Biochemist: This site on a Bacillaceae N-acetylmuramoyl-L-alanine amidase poses a double problem: its strands have backbone groups that need hydrogen-bond partners, while the nonpolar side chains beside them need covering. We start with a 63-residue minibinder.

The target is: MGWSQISQHLTTFPDGKVVVGRPFDTPPEGSFGLQNKSVMHAIEANSLAIENVGNFDKNRMTEEQKETIITITALLSLKFGLTPSIESITYHHWWDINSGERVLDKSEGHAVKTCPGTEFFGGNSTTSAKNNFYPLVLSKMKEISASMR

The starting binder is: MSVEDIFKDSDDELVFSPSAVENSKEKYRGLLLLIDYVVEELIEEFKKKKGNGKDKYRIIFSQ

The two are predicted to dock like this:
């Protein structure tokens, strides 16, 4: 189906670049092989997908890519009226690969990978997101809002 | 800054490189224009697929 090839909407890169939309090429089969079609449909329901180029199970993110991720996430949150939380800003491995059920930190054996990576802003758990990532997004949202006044 | 300035790229991509601007205010404006474009397109696509218009939007991250 044609629209399944646009399941990721933004891609960030180590140099801080952000690219809109998916290439005409389907992502490598290995990438889709990590996701069941049922899981893709459950995850994609009203979800904006952001892919971050890198292997963050092995490597730390560059500061440039971190800044881009924080900034675009803050802008999207302002535009969609989101408050950063495990309900609004989610990690791929929090979803069961077979059922699409939300399993959060109980993802071992249920998820194909550790996406977005164990080094993603200090970890890929709900606790690390709450402690390390969401505060950065919220702070950036406040900064952007103040600069627009 | 025009839409064309935001989408400077290596030919066939809609791209923004924050490192290309030094002023933080212009950096935010550039990303804002890009995000506005994406949000407009996505809202229309979400309406087509379904949802009662009450569905919460969310962001999902992968590598």
């Amino acid at each position: 189906m044609g629209w399944s090839q646009i399941s990721q909407h933004l891609t960030t890169f180590p140099d801080g670049k952000v690219v809109v939309g998916r290439p005409f090429d389907t992502p490598p089969e290995g990438s889709f092989g990590l996701q069941n079609k049922s899981v893709m449909h459950a995850i994609e329901a009203n979800s904006l997908a952001i892919e971050n180029v890198g292997n963050f199970d092995k490597n730390r993110m560059t500061e440039e890519q971190k800044e881009t991720i924080i900034t675009i996430t803050a802008l999207l949150s302002l535009k969609f009226g989101l408050t950063p939380s495990i309900e609004s800003i989610t990690y791929h491995h929090w979803w069961d690969i077979n059922s699409g059920e939300r399993v959060l930190d109980k993802s071992e054996g249920h998820a194909v990978k550790t996406c977005p990576g164990t080094e993603f802003f200090g970890g890929n758990s709900t606790t690390s997101a709450k402690n390390n990532f969401y505060p950065l997004v919220l702070s950036k949202m406040k900064e952007i809002s103040a600069s627009m006044r | 800054m025009s839409v064309e300035d935001i989408f400077k790229d290596s030919d066939d991509e809609l791209v923004f490189s924050p490192s290309a601007v030094e002023n933080s205010k212009e950096k935010y404006r550039g990303l804002l224009l890009l995000i506005d474009y994406v949000v407009e397109e996505l809202i229309e696509e979400f309406k087509k697929k379904k949802g009662n218009g009450k569905d919460k939007y969310r962001i999902i991250f992968s590598q």

Structural biologist: The structures are computed, and every effect on binding is a judgment drawn from a predicted interface, with nothing measured. Each variant is built on and compared with the best design so far, the reference.

Biochemist: Binder Ser62, in the second strand, pairs its backbone with target Ile50 and Asn52. Is S62K predicted to be the better binder?

Structural biologist: No, it is predicted comparable, so the reference stays. Lysine keeps the backbone pairing, which may explain the tolerance, although binder Gln63 loses its hydrogen bonds.

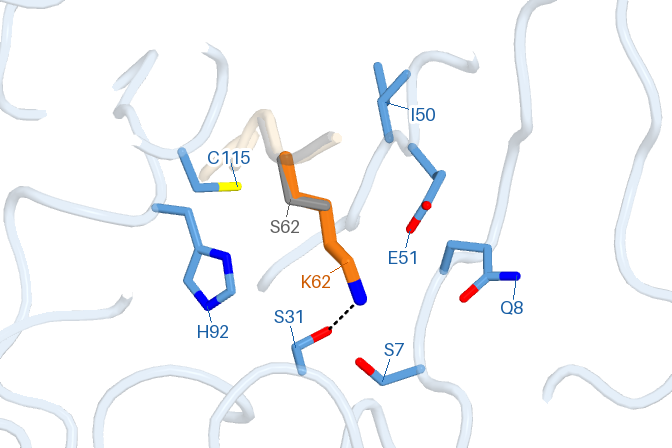
S62K, with the old side chain gray, the new one orange, and target residues including Ile50, Glu51 and His92 blue. Each close-up shows one of several predicted models, with close polar atoms joined by dashes; some don't hold up in repeat predictions, and the text doesn't count them.

Biochemist: On the binder's second helix, Ile35 touches target Ile72, Leu75 and Leu76, and Asp36 forms a salt bridge with target Lys79. Does I35T/D36R hold on more tightly?

Structural biologist: Seemingly not; its predicted grip loosens, and it cannot be placed reliably. Lost nonpolar contact or repulsion from the lysine could be responsible.

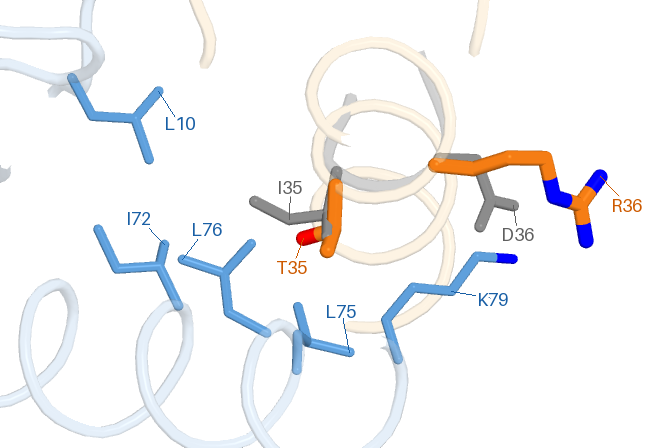
I35T/D36R beside target Ile72, Leu75, Leu76 and Lys79.

Biochemist: Binder Leu14 pairs with target Val20, and binder Tyr57 rests against target Asn46 and Phe80. Is L14M/I35S/Y57K/S62N likely to be stickier?

Structural biologist: No, it is expected to be less sticky, with no dependable bound arrangement. Serine facing a nonpolar patch is one suspect among the four substitutions.

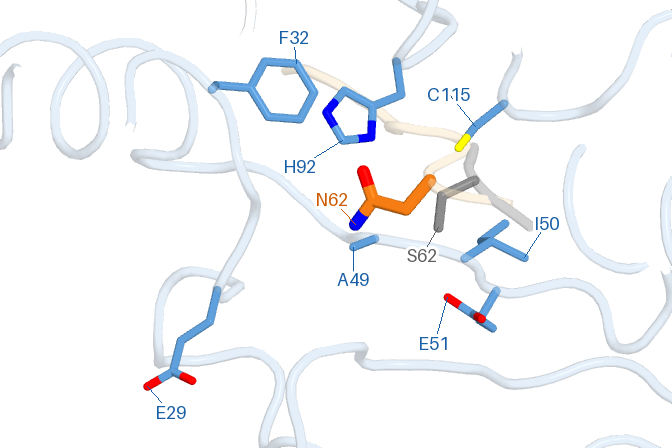
S62N near target Ile50, Glu51 and His92.

Biochemist: Binder Leu42 touches target Leu48, while binder Lys49 has no lasting contact. Is L42S/K49M predicted to bind better?

Structural biologist: No, the prediction is similar. The serine only grazes target Gln8, while the methionine meets target Ala45 and Asn46, so a loss and a gain may cancel.

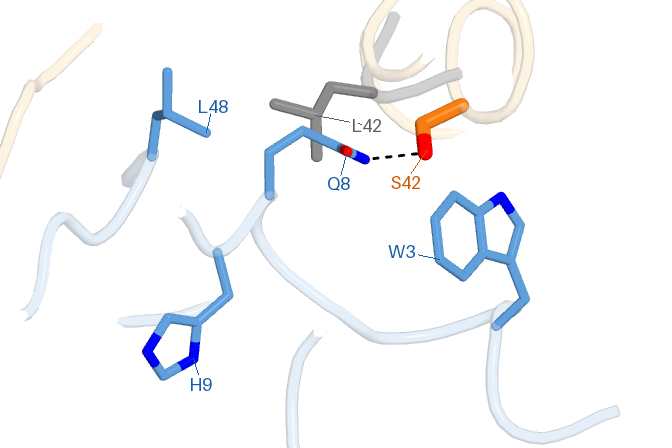
L42S near target Gln8, His9 and Leu48.

Biochemist: L14I/I59V alters the partner of target Val20 and a strand residue touching target Ile50, Leu76 and Leu82. Does it hold more tightly?

Structural biologist: Its modelled grip stays similar. Valine trades target Leu76 and Leu82 for Ile89, and both positions keep their backbone hydrogen bonds, which probably cushions the change.

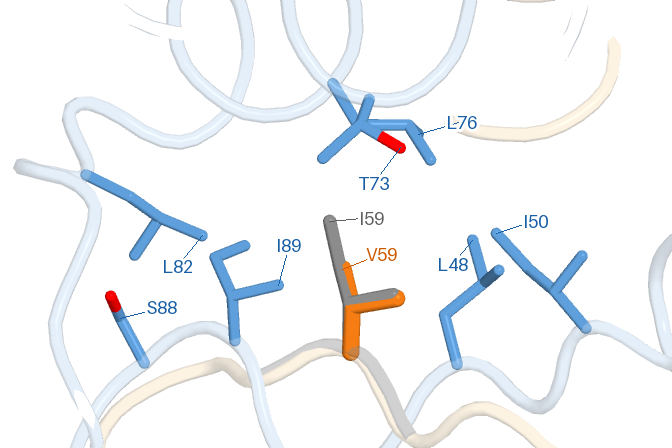
I59V among target Ile50, Leu76, Leu82 and Ile89.

Biochemist: Binder Ser19, in a loop, has no regular partner, and binder Val39 lies against target Lys79 and Phe80. Is S19N/V39I likely to be stickier?

Structural biologist: Yes, it is predicted stickier and becomes the reference. Asparagine hydrogen-bonds to the backbone of target Asp15, while the larger isoleucine keeps valine's partners. Binder Tyr28 and Leu31 also gain contacts. Either substitution could account for the improvement.

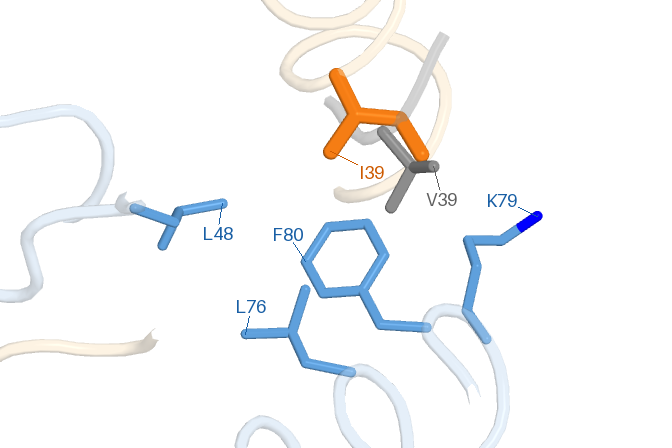
V39I beside target Leu76, Lys79 and Phe80.

Biochemist: Binder Ile35 now touches target Leu75 and Leu76. Is I35F predicted to be the better binder?

Structural biologist: No, it is predicted comparable. The ring also reaches target Leu10 and Ile72, but binder Asn19 changes partners and binder Tyr28 loses a hydrogen bond. The patch apparently accepts extra nonpolar bulk without rewarding it.

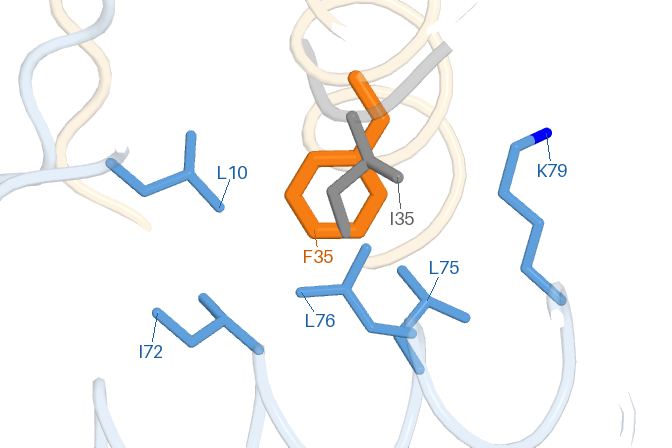
I35F among target Leu10, Ile72, Leu75 and Leu76.

Biochemist: D36V/Q63K replaces the salt-bridging aspartate and the binder's terminal glutamine, which hydrogen-bonds to target Asp57 and the Phe56 backbone. Does the grip tighten?

Structural biologist: Seemingly not; the computed grip loosens. Valine hardly reaches target Lys79, and the new lysine lies by target Glu51, bonding through its backbone to target Asn52. Losing the original polar contacts at either position could explain it.

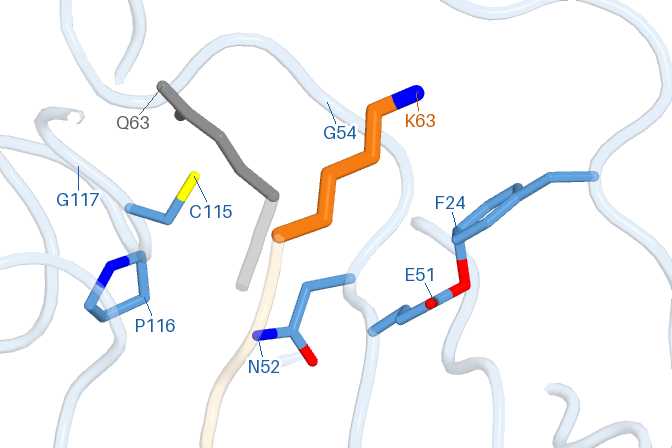
Q63K near target Glu51, Asn52 and Pro116.

Biochemist: Is I35V/Y57Q likely to add stickiness? The isoleucine covers target Leu75 and Leu76, the tyrosine target Asn46 and Phe80.

Structural biologist: No, it is predicted less sticky, and its placement is uncertain. Every variant that shrinks binder Ile35 has fared this way, suggesting that bulk matters there, though none changes it alone.

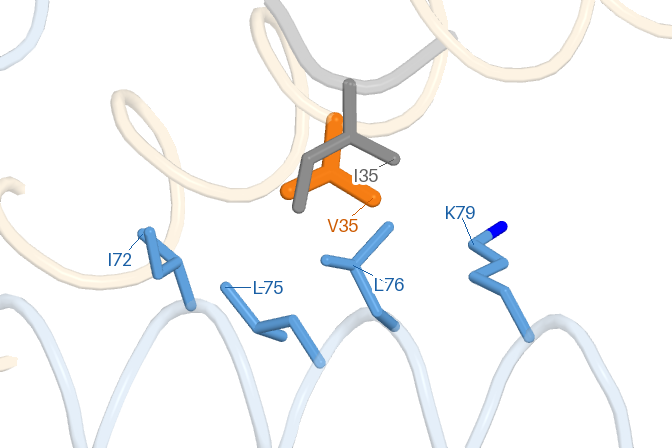
I35V beside target Ile72, Leu75 and Leu76.

Biochemist: Binder Phe61 sits in a pocket that includes target Ile50, Tyr91, Phe120 and Phe133, and binder Gln63 bonds to target Phe56 and Asp57. Is F61M/Q63N predicted to bind better?

Structural biologist: Yes, it is predicted better, and both substitutions carry forward. Methionine keeps most pocket contacts, while asparagine hydrogen-bonds to the backbones of target Gly54 and Pro116. A flexible pocket filler, a shorter amide, or both may fit more comfortably.

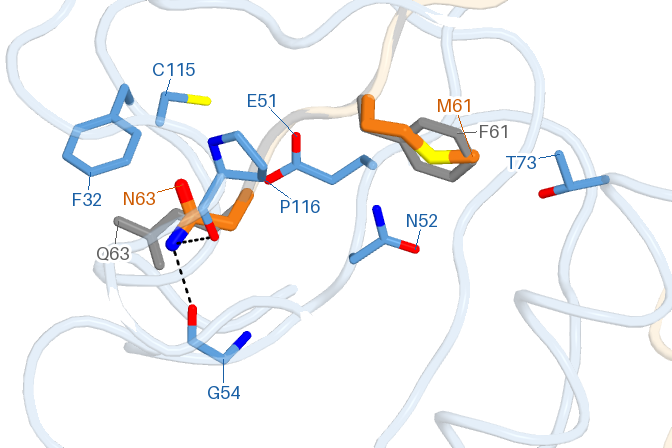
F61M/Q63N near target Gly54, Thr73 and Pro116.

Biochemist: In the binder's first strand, Leu14 and Phe16 pair with target Val20 and Val18, respectively. Does L14F/F16L hold on more tightly?

Structural biologist: No, its predicted hold weakens. Binder Phe14 now pairs with target Val18, and binder Leu16 touches target Thr71 instead. The strand seems to slip out of register, sacrificing backbone pairing.

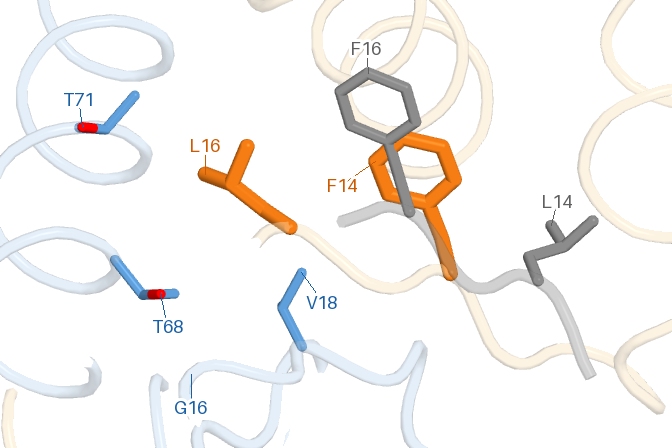
L14F/F16L near target Val18 and Thr71, with the old binder laid onto the new pose.

Biochemist: Binder Val38 touches target Leu10 and Val20, and binder Asn63 bonds to target Gly54 and Pro116. Is V38M/N63L likely to be stickier?

Structural biologist: No, it is expected to be less sticky. Methionine adds contact with target His9, and leucine stays against the target loops but loses the hydrogen bonds. The missing amide is a plausible cause, though not an isolated one.

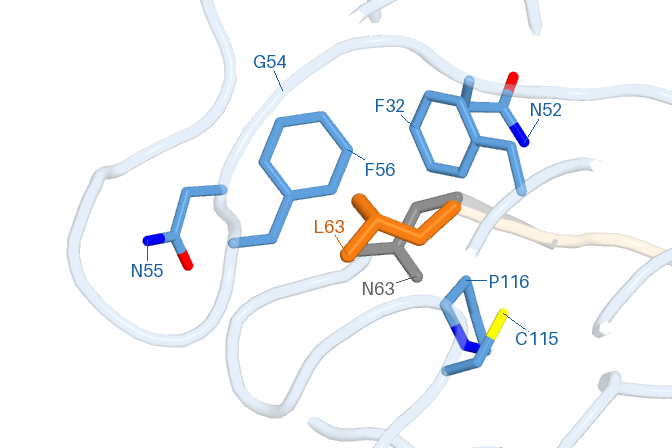
N63L beside target Gly54, Phe56 and Pro116.

Biochemist: Binder Leu31 lies on target Thr71, Ile72 and Leu75, whereas binder Lys48 has no stable partner. Is L31N/K48L predicted to be the better binder?

Structural biologist: No, it is predicted worse. Neither new residue keeps contact with the target, the binder shifts, and its Tyr28 loses several contacts. Removing a nonpolar support from the helix face is the likelier cause.

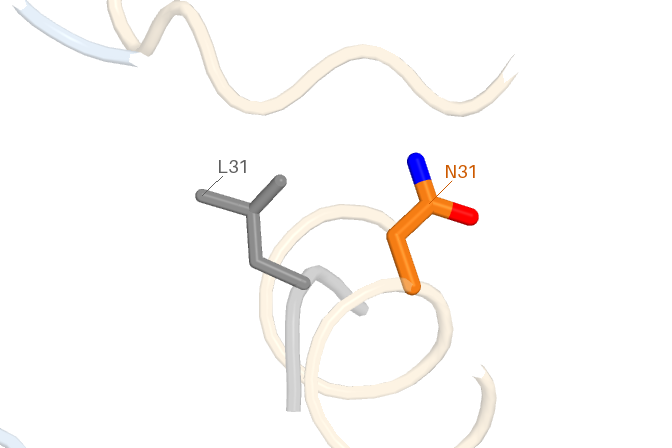
L31N, with the old binder laid onto the new pose.

Biochemist: Binder Ile43 and Phe46 currently lack steady contacts, its Tyr57 touches target Asn46 and Phe80, and its Ser62 bonds to target Ile50, Glu51 and Asn52. Does I43Y/F46M/Y57P/S62K grip more tightly?

Structural biologist: Seemingly yes; the modelled grip tightens, making this the reference. Tyrosine and proline touch target Phe80, methionine meets target Asn46, and lysine lies along target Met40, Glu51, His92 and Cys115. Binder Lys56 gains a hydrogen bond to the backbone of target Gly81, perhaps because proline shapes the loop. S62K alone made little difference earlier, so the gain may depend on its companions.

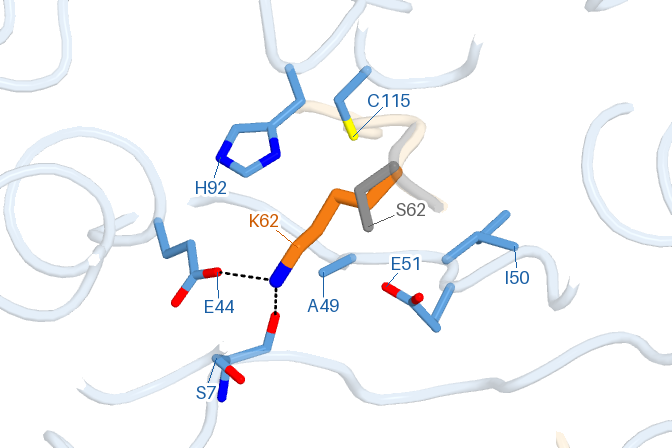
S62K near target Glu44, Glu51, His92 and Cys115.

Biochemist: Binder Leu31 still covers target Thr71, Ile72 and Leu75, and binder Glu45 makes no lasting contact. Is L31I/E45P likely to be stickier?

Structural biologist: No, predicted stickiness is about unchanged, and the reference stays. Isoleucine keeps the same partners, consistent with a need for nonpolar bulk. Proline gains no partner; it often disrupts helices, and the contacts don't explain its tolerance here.

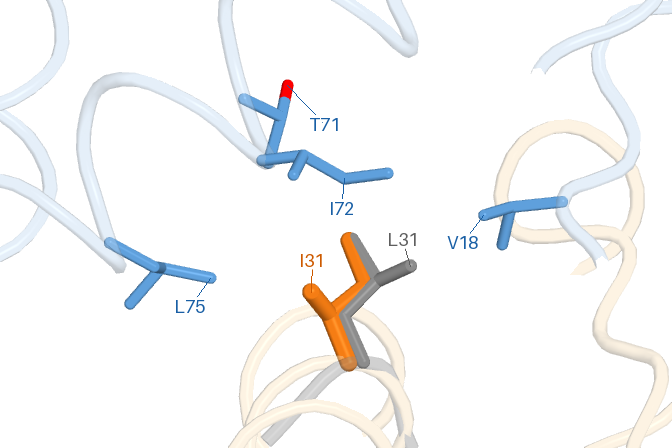
L31I beside target Thr71, Ile72 and Leu75.

Biochemist: Binder Arg58 touches target Ser47, Ser88 and Trp95, and binder Met61 fills the pocket by target Phe120. Is R58N/M61Y predicted to bind better?

Structural biologist: No, it is predicted worse, although backbone pairing survives. Asparagine loses target Ser88 and Trp95 and the hydrogen bond to Ser47. Tyrosine bonds to target Thr73, but its hydroxyl may be costly in a mostly nonpolar pocket. Either change could be responsible.

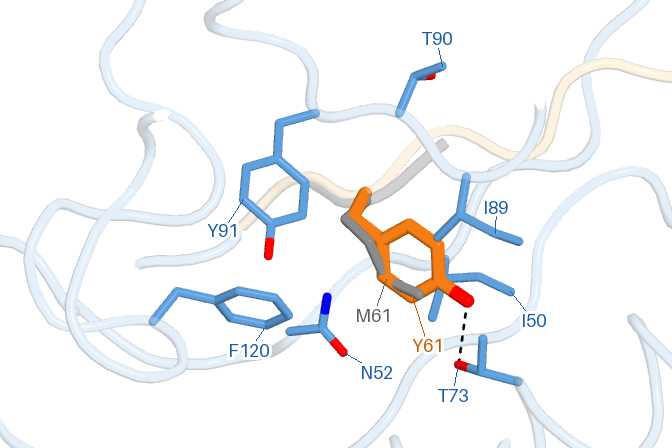
M61Y among target Ile50, Thr73, Tyr91 and Phe120.

Biochemist: Binder Gly51 sits in a loop without a consistent partner. Does G51I hold on more tightly?

Structural biologist: Seemingly yes; its predicted grip tightens, and it becomes the reference. Isoleucine reaches target Ala45, while binder Tyr43 and Ile59 lose contact with target Phe80. This lone substitution earns the credit, perhaps through added nonpolar contact or a stiffer loop.

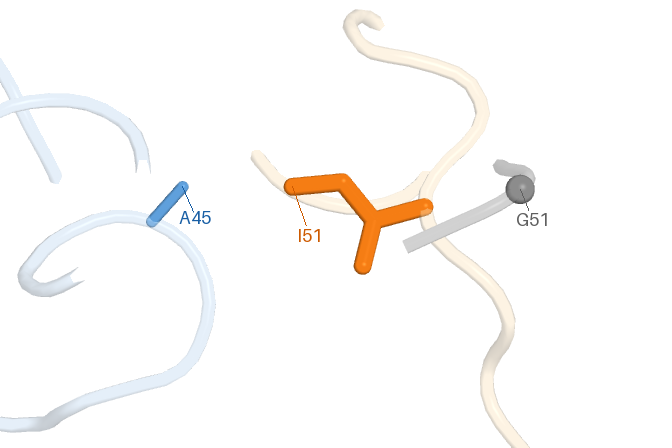
G51I beside target Ala45, with the old binder laid onto the new pose.

Biochemist: Which design comes out best overall?

Structural biologist: That one, which is predicted to bind far better than the start. It carries S19N/V39I/I43Y/F46M/G51I/Y57P/F61M/S62K/Q63N.

Its sequence is: MSVEDIFKDSDDELVFSPNAVENSKEKYRGLLLLIDYVIEELYEEMKKKKINGKDKPRIIMKN

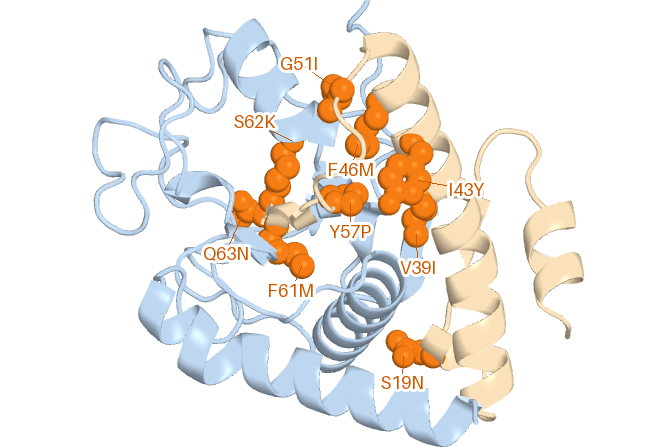
The final complex, with the target pale blue, the binder pale orange, and side chains that differ from the start as orange spheres.

Biochemist: So what does this target want from a binder?

Structural biologist: The predictions favor two paired strands and a nonpolar helix face. Binder Leu14 and Phe16 pair with target Val20 and Val18, while binder residues 58 to 62 run between the target strands containing Ile50 and Thr90. Along that stretch, the favored binder has arginine at 58 against target Trp95, aliphatic residues at 59 and 60, and a nonpolar pocket filler such as methionine at 61. Position 62 accepts serine or lysine, the latter forming a salt bridge with target Glu44 in the final model.

On the binder's helix, they favor sizeable nonpolar residues at 31, 35 and 39, with Asp36 facing target Lys79. At the binder's edges, they favor isoleucine at 51 and, on evidence from combined substitutions, asparagines at 19 and 63 that reach the target backbone.

They disfavor shifting the binder's first strand, shrinking position 35, making 31 polar, giving up Asp36, placing leucine or lysine at 63, and combining Asn58 with Tyr61. Each of those warnings rests on variants with several substitutions, so the blame on any single residue remains an inference.